The target is a bacterial C3H1-type domain-containing protein, possibly a single domain of it: MDYKKYLIEGFCPVDKYHCLMPVEYESEESDGIVVGYHKKRMVCRHALAGSCENADKCKFFEDAPEKLDKDEKWYDQ

The starting binder is an antibody Fv: VH: EVTLKESGPALVKPTQTLTLTCTFSGFSLSRIGVRVGWIRQPPGKALEWLANIRYDDKKFYNPSLKNRLTISKDTSKNQVVLTMTNMDPVDTATYYCARVVQTVVGVWGQGTMVTVSS VL: DIQMTQSPSSLSASVGDRVTITCLASEDIYNLLAWYQQKPGKAPKLLIYAADYLESGVPSRFSGSGSGTDYTLTISSLQPEDFATYYCQQYFMSTITFGGGTKVEIK

Co-folded model of the target and the binder:
């Protein structure tokens, strides 16, 4: 499995900012070749701390594309 | 190849409205995560971000200038337009349009010099 | 808004020198910081994104480091083509801010 981070812009009600938050995507493979990525989880500082009061309804996660192409511009390339 | 080119007047009188057009090729502003932005630089001075427009038509403006700026797009023509009202000699600068991906300014146009004088 | 304070505003150095430029953010920007190089009469060019990721085609003598509010651009061995002005930019907020720039001149 290969993981990538993709930045989603939105409003964070915890920080009270319009900002970018990272979403983790997991690789999809066919015959050992990466063919795409699917949305996995939020990996922003609130999610990593495990105490985000907005976790169940996070608009960054809801608005993030369910799937992305292998050639996407990733945050952590 | 991604390219952006700024067009508009080289000279504007004080109080007039500046209209700049960015014409781009090699990418689509309809693609998720893609933005076009405007940045200016007065001669010998620092870069100043003005505005971004997103693929979904959401817009962001420099807070100190937001009451003077309007950004719009025409995705069918691969164009983004910036208007800036009430021009003043201190607004004399090179104006750049740029492709912005996740707010990193990756590809810049060549810039267009705009002089504001009577 | 997040202010970016860049230092020094200018410096003089010789070919072969190690050059360090700093950028301070007024609050944490979570490594969402870019560095740009601008030569006279030219548009800026992206060097580094995410604080320490080198953009494709940028020489390996350029490197970035830092976290939190404190970030650094380093040129390990200055070359004649590196005389330019350098800018940092935060991109954590949807409203972009640049540092004031650092002009690197030949000594």

Numbering is sequential along each chain. Antibody residues carry the prefix VH or VL, and residues without one belong to the target. All structures and outcomes here come from computation, not measurement.

The site spans two strand segments, Tyr6 to Glu9 and Tyr17 to Met21, and a loop from Glu72 to Gln77. VH Arg35 and VH Arg54 form salt bridges with Glu9, and VH Arg31 forms one with Glu72. VL Phe92 and VL Ser94 make backbone hydrogen bonds with Leu20 and His18, respectively, while VL Tyr30 meets the helical residue Arg45. Each variant is built on the baseline, the best design so far, and compared with it.

VL Y30N + L32F is expected to reduce affinity greatly. In the baseline, VL Tyr30 lies against Arg45 and hydrogen-bonds to it, and VL Leu32 touches Leu7 and Tyr75. The variant cannot be placed reliably on the target, so its contacts are unknown, and neither replacement can be blamed alone.

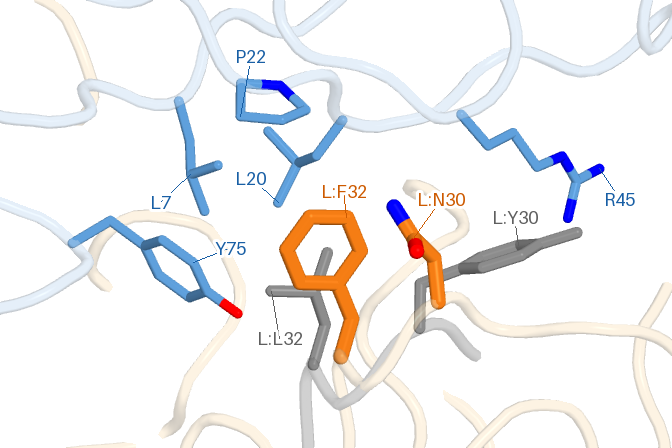
VL Y30N + L32F, with old side chains in gray, new ones in orange, and target residues including Leu7, Arg45 and Tyr75 in blue. Only one of the repeated predictions is pictured each time, with dashes for its possible hydrogen bonds; the description keeps to bonds found in a majority of the models.

VL Y30E + L32W gives a predicted loss. Glutamate could in principle pair with Arg45, and tryptophan offers more nonpolar surface than leucine, but no dependable model of the complex emerges to show either interaction.

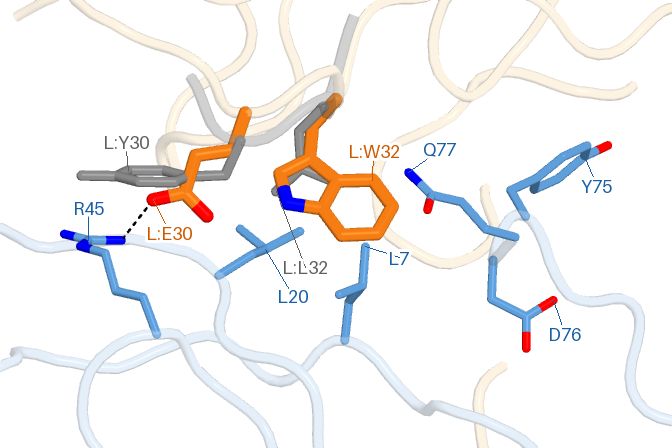
VL Y30E + L32W near Leu7, Arg45, Tyr75 and Asp76.

VH G33S is expected to enhance affinity and becomes the baseline. Glycine only grazes Tyr6, whereas serine rests against it and forms a hydrogen bond. Elsewhere, VH Val104, VL Leu46 and VL Tyr49 gather around Tyr75, while contacts with His18 and Asp76 lapse, so the benefit may extend beyond the new bond.

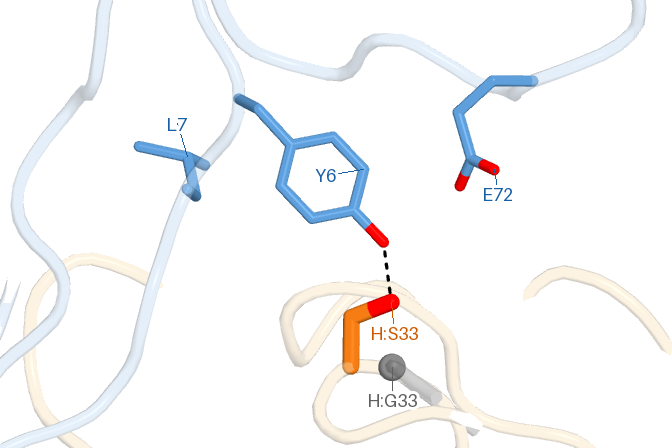
VH G33S beside Tyr6, Leu7 and Glu72.

VH S33N brings a further predicted gain and is carried forward. Asparagine gives up the hydrogen bond and packing with Tyr6 and only brushes Glu72 and Lys73. The contacts do not explain the improvement.

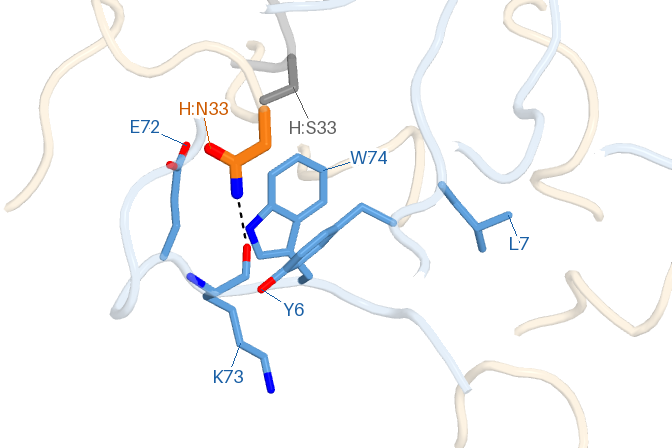
VH S33N with Tyr6, Glu72 and Lys73.

With VH Q102F, the prediction is a loss. Glutamine hydrogen-bonds to the Leu7 backbone and touches Tyr75. Phenylalanine reaches Leu7, Leu20 and Tyr75, but its ring cannot make that bond, and the antibody shifts on the target. Added nonpolar contact seems a poor substitute for a polar anchor.

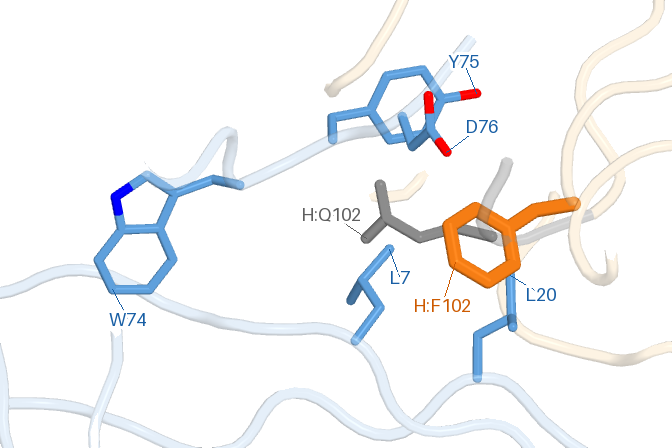
VH Q102F among Leu7, Leu20 and Tyr75.

VH R31T + VL M93Y produces a large predicted loss. In this baseline, VH Arg31 pairs with Asp69 and Glu72, and VL Met93 leans on Tyr17. Removing the positive charge is a plausible cause, but the replacements come together and the variant has no trustworthy binding geometry.

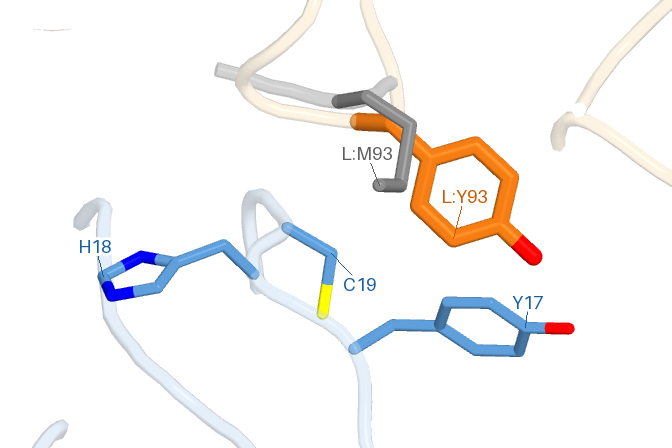
VL M93Y near Tyr17, His18 and Cys19.

VL S94T leaves predicted affinity about unchanged and is not kept. Threonine preserves the hydrogen bonds to the His18 backbone and adds contact with Cys19, but loses serine's bond and packing with Glu9. These changes, with small adjustments elsewhere, may cancel out.

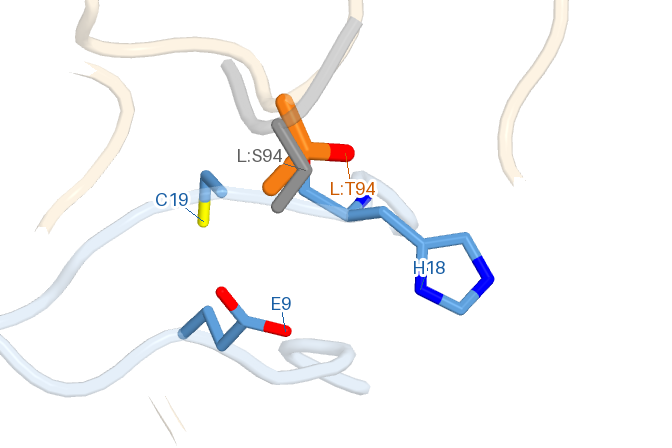
VL S94T with Glu9, His18 and Cys19.

VH N33S + R35K is expected to enhance affinity, and both replacements enter the baseline. Serine restores the bond to Tyr6, lysine maintains the salt bridge with Glu9, and VL Ser94 gains a hydrogen bond to His18. This design differs from the lower-ranked VH G33S variant only at VH position 35, so lysine is favored over arginine in that setting, perhaps because its smaller charged group fits better at Glu9.

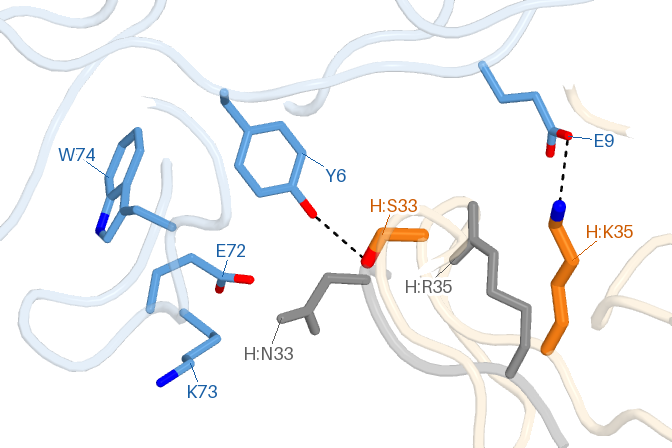
VH N33S + R35K with Tyr6, Glu9 and Glu72.

VL Y30A is expected to reduce affinity. Alanine loses both the hydrogen bond and the packing with Arg45 and finds no lasting partner. New contacts elsewhere, with Leu20 and Met21, apparently do not compensate.

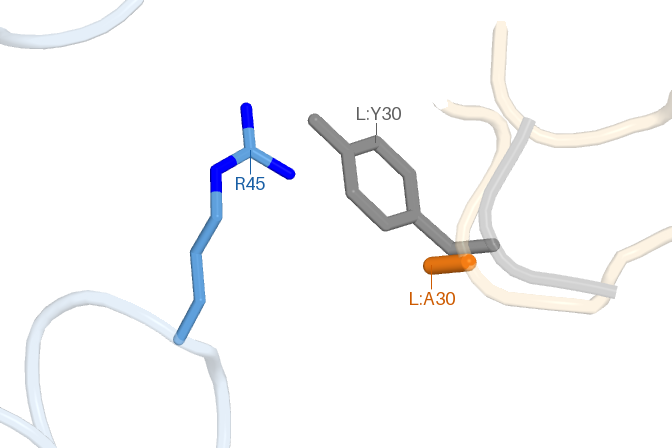
VL Y30A and Arg45.

The framework replacement VL Y49L leads to a large predicted loss. Both side chains touch Tyr75, so the contacts leave the result unexplained. Tyrosine's flat ring or its hydroxyl may suit this loop in a way that branched leucine cannot match.

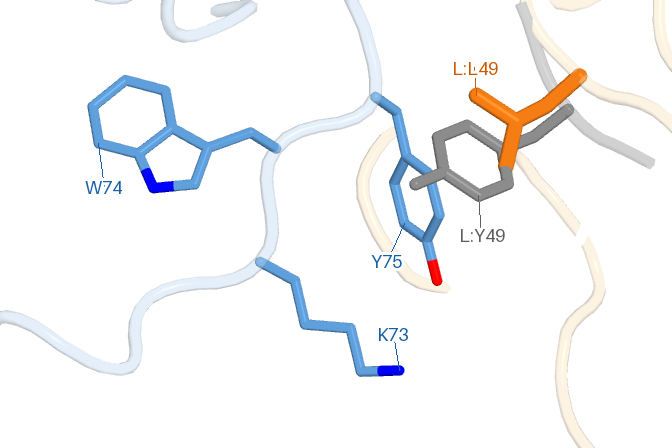
VL Y49L beside Lys73, Trp74 and Tyr75.

VH T103G yields a predicted gain and joins the baseline. Threonine makes only marginal contact with Glu9 and Leu20, and glycine only with Leu20. No new interaction accounts for the result, though glycine's small size and flexibility might help CDR-H3 settle.

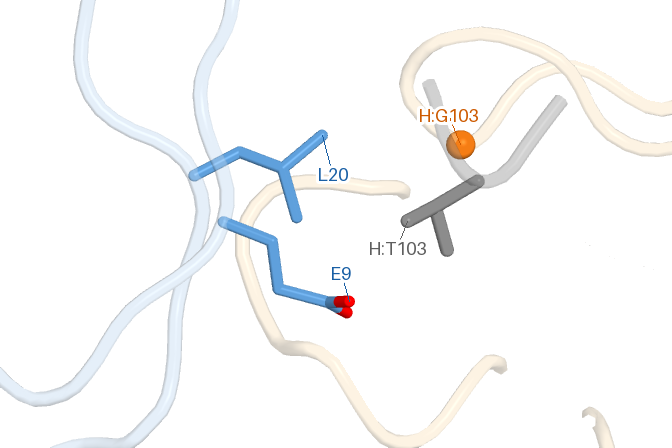
VH T103G near Glu9 and Leu20.

VH R54Y + VL E27I is expected to reduce affinity sharply. Tyrosine touches Glu9 and hydrogen-bonds to it, but the salt bridge is gone. Isoleucine rests on Tyr17, where glutamate makes a hydrogen bond. Each replacement removes a charged group from a polar pairing, and either or both could be responsible.

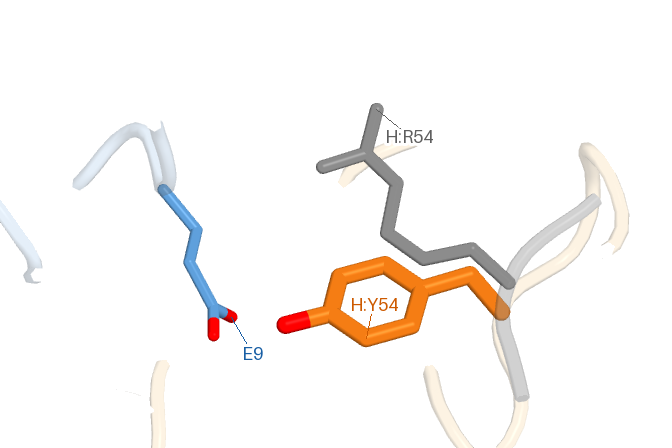
VH R54Y and Glu9.

For VH S33D, the predicted loss is large. Aspartate retains serine's hydrogen bond and packing with Tyr6 but brings a negative charge close to Glu72. Repulsion is the likely cause, particularly since asparagine, similar in shape but neutral, fares well here in an earlier baseline.

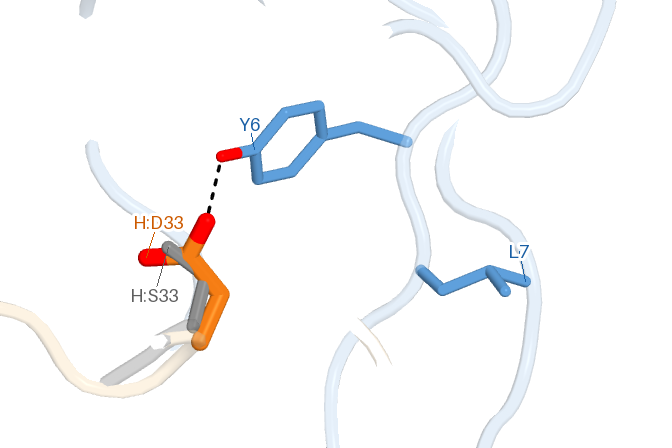
VH S33D beside Tyr6 and Leu7.

VH R31Y is also expected to reduce affinity greatly. Arginine forms a salt bridge with Glu72 and a hydrogen bond with Tyr6, while tyrosine scarcely reaches Glu72 and makes neither. This single replacement supports the inference that the position needs a long, positively charged side chain.

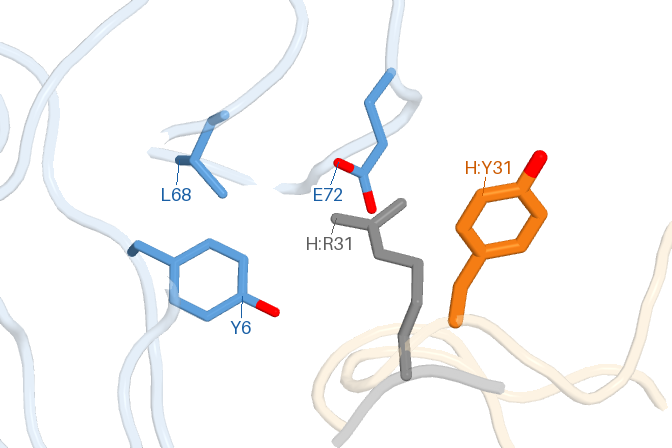
VH R31Y with Tyr6, Leu68 and Glu72.

VH V101W + VL Y30W results in a predicted loss. VH Trp101 contacts Lys73 and Trp74 in place of valine's partner, Tyr75. VL Trp30 stays against Arg45 but lacks tyrosine's hydrogen bond. The effects of the two larger side chains cannot be separated.

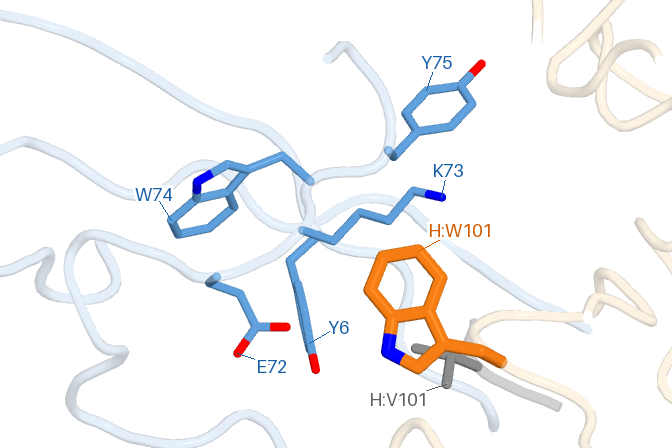
VH V101W near Lys73, Trp74 and Tyr75.

VH V104F is expected to reduce affinity. Valine sits against Tyr75, whereas phenylalanine meets Lys73, and VH Gln102 loses its hydrogen bond to the Lys73 backbone. The extra bulk probably disturbs the fit of CDR-H3 against the target loop.

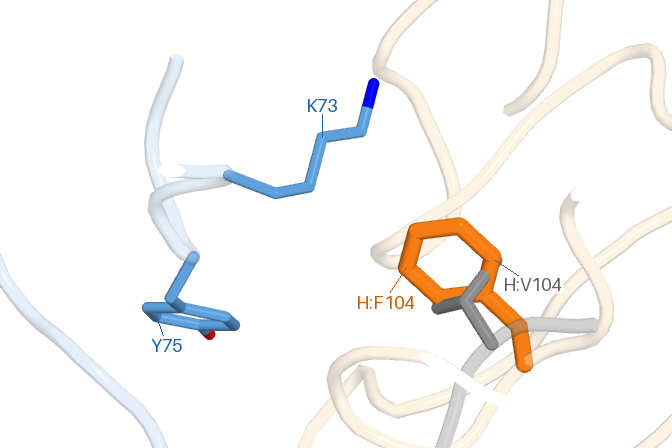
VH V104F with Lys73 and Tyr75.

VL L32Y gives a predicted loss. Tyrosine keeps leucine's contacts with Leu7 and Asp76 and adds a hydrogen bond to Asp76, while VH Phe60 parts from His18. The contacts offer no clear explanation, although every variant with an aromatic ring here ranks below its baseline, which suggests limited room.

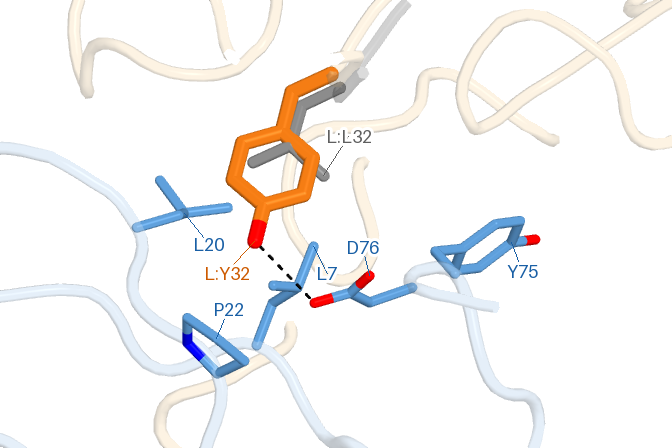
VL L32Y among Leu7, Tyr75 and Asp76.

VL Y49E is expected to reduce affinity severely. Tyrosine lies against Lys73 and Tyr75. Glutamate gives up that packing for a salt bridge with Lys73, but VL Glu55 loses its own bridge to the same lysine. The variant appears merely to exchange one ion pair for another at the cost of an aromatic surface.

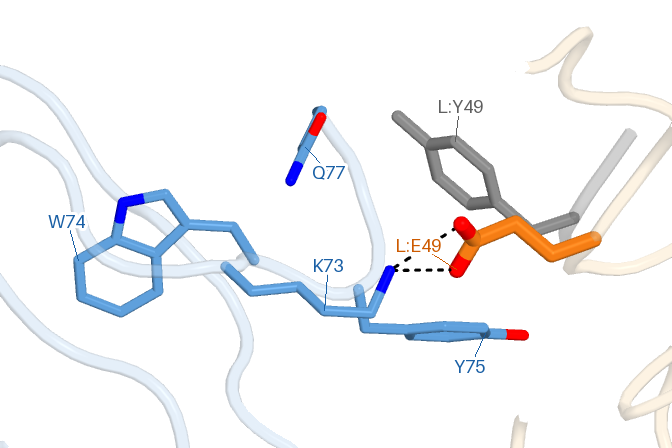
VL Y49E near Lys73, Tyr75 and Gln77.

The best design of the series carries VH G33S + R35K + T103G and shows a large predicted gain over the start, with a confidently modelled interface. Its sequence is: VH: EVTLKESGPALVKPTQTLTLTCTFSGFSLSRISVKVGWIRQPPGKALEWLANIRYDDKKFYNPSLKNRLTISKDTSKNQVVLTMTNMDPVDTATYYCARVVQGVVGVWGQGTMVTVSS VL: DIQMTQSPSSLSASVGDRVTITCLASEDIYNLLAWYQQKPGKAPKLLIYAADYLESGVPSRFSGSGSGTDYTLTISSLQPEDFATYYCQQYFMSTITFGGGTKVEIK

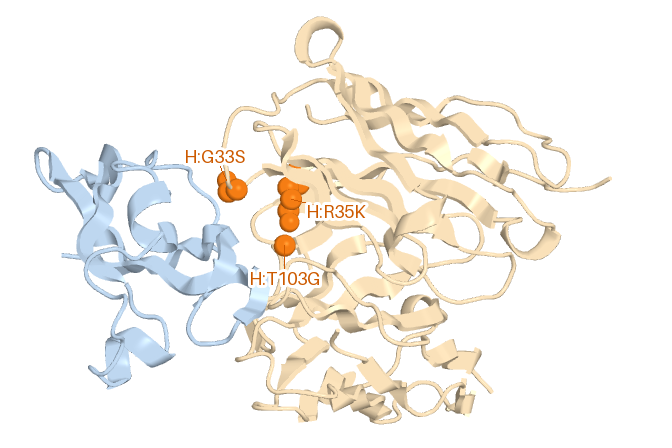
The whole final complex, with the target in pale blue, the antibody in pale orange and the side chains that differ from the start as orange spheres.

The predictions favor a binder that meets this target's acidic residues with positive charge: VH Lys35 and VH Arg54 at Glu9, and VH Arg31 at Glu72. Nearby, VH position 33 is best served by a small, neutral polar side chain such as serine or asparagine. Hydrogen bonds to the target backbone come from VH Gln102 at Leu7 and Lys73, from the main chain of VL Phe92 at Leu20, and from serine or threonine at VL position 94 at His18.

They also favor tyrosine at VL position 30, against Arg45, and at VL position 49, against Lys73 and Tyr75. Aliphatic side chains complete the fit, with VH Val101 and VH Val104 on Tyr75 and VL Leu32 on Leu7, and glycine is preferred to threonine at VH position 103. They disfavor negative charge near Glu72, removal of the salt bridges or of either tyrosine, and bulky rings at the tested CDR-H3 positions or at VL position 32, even where such a replacement adds a contact.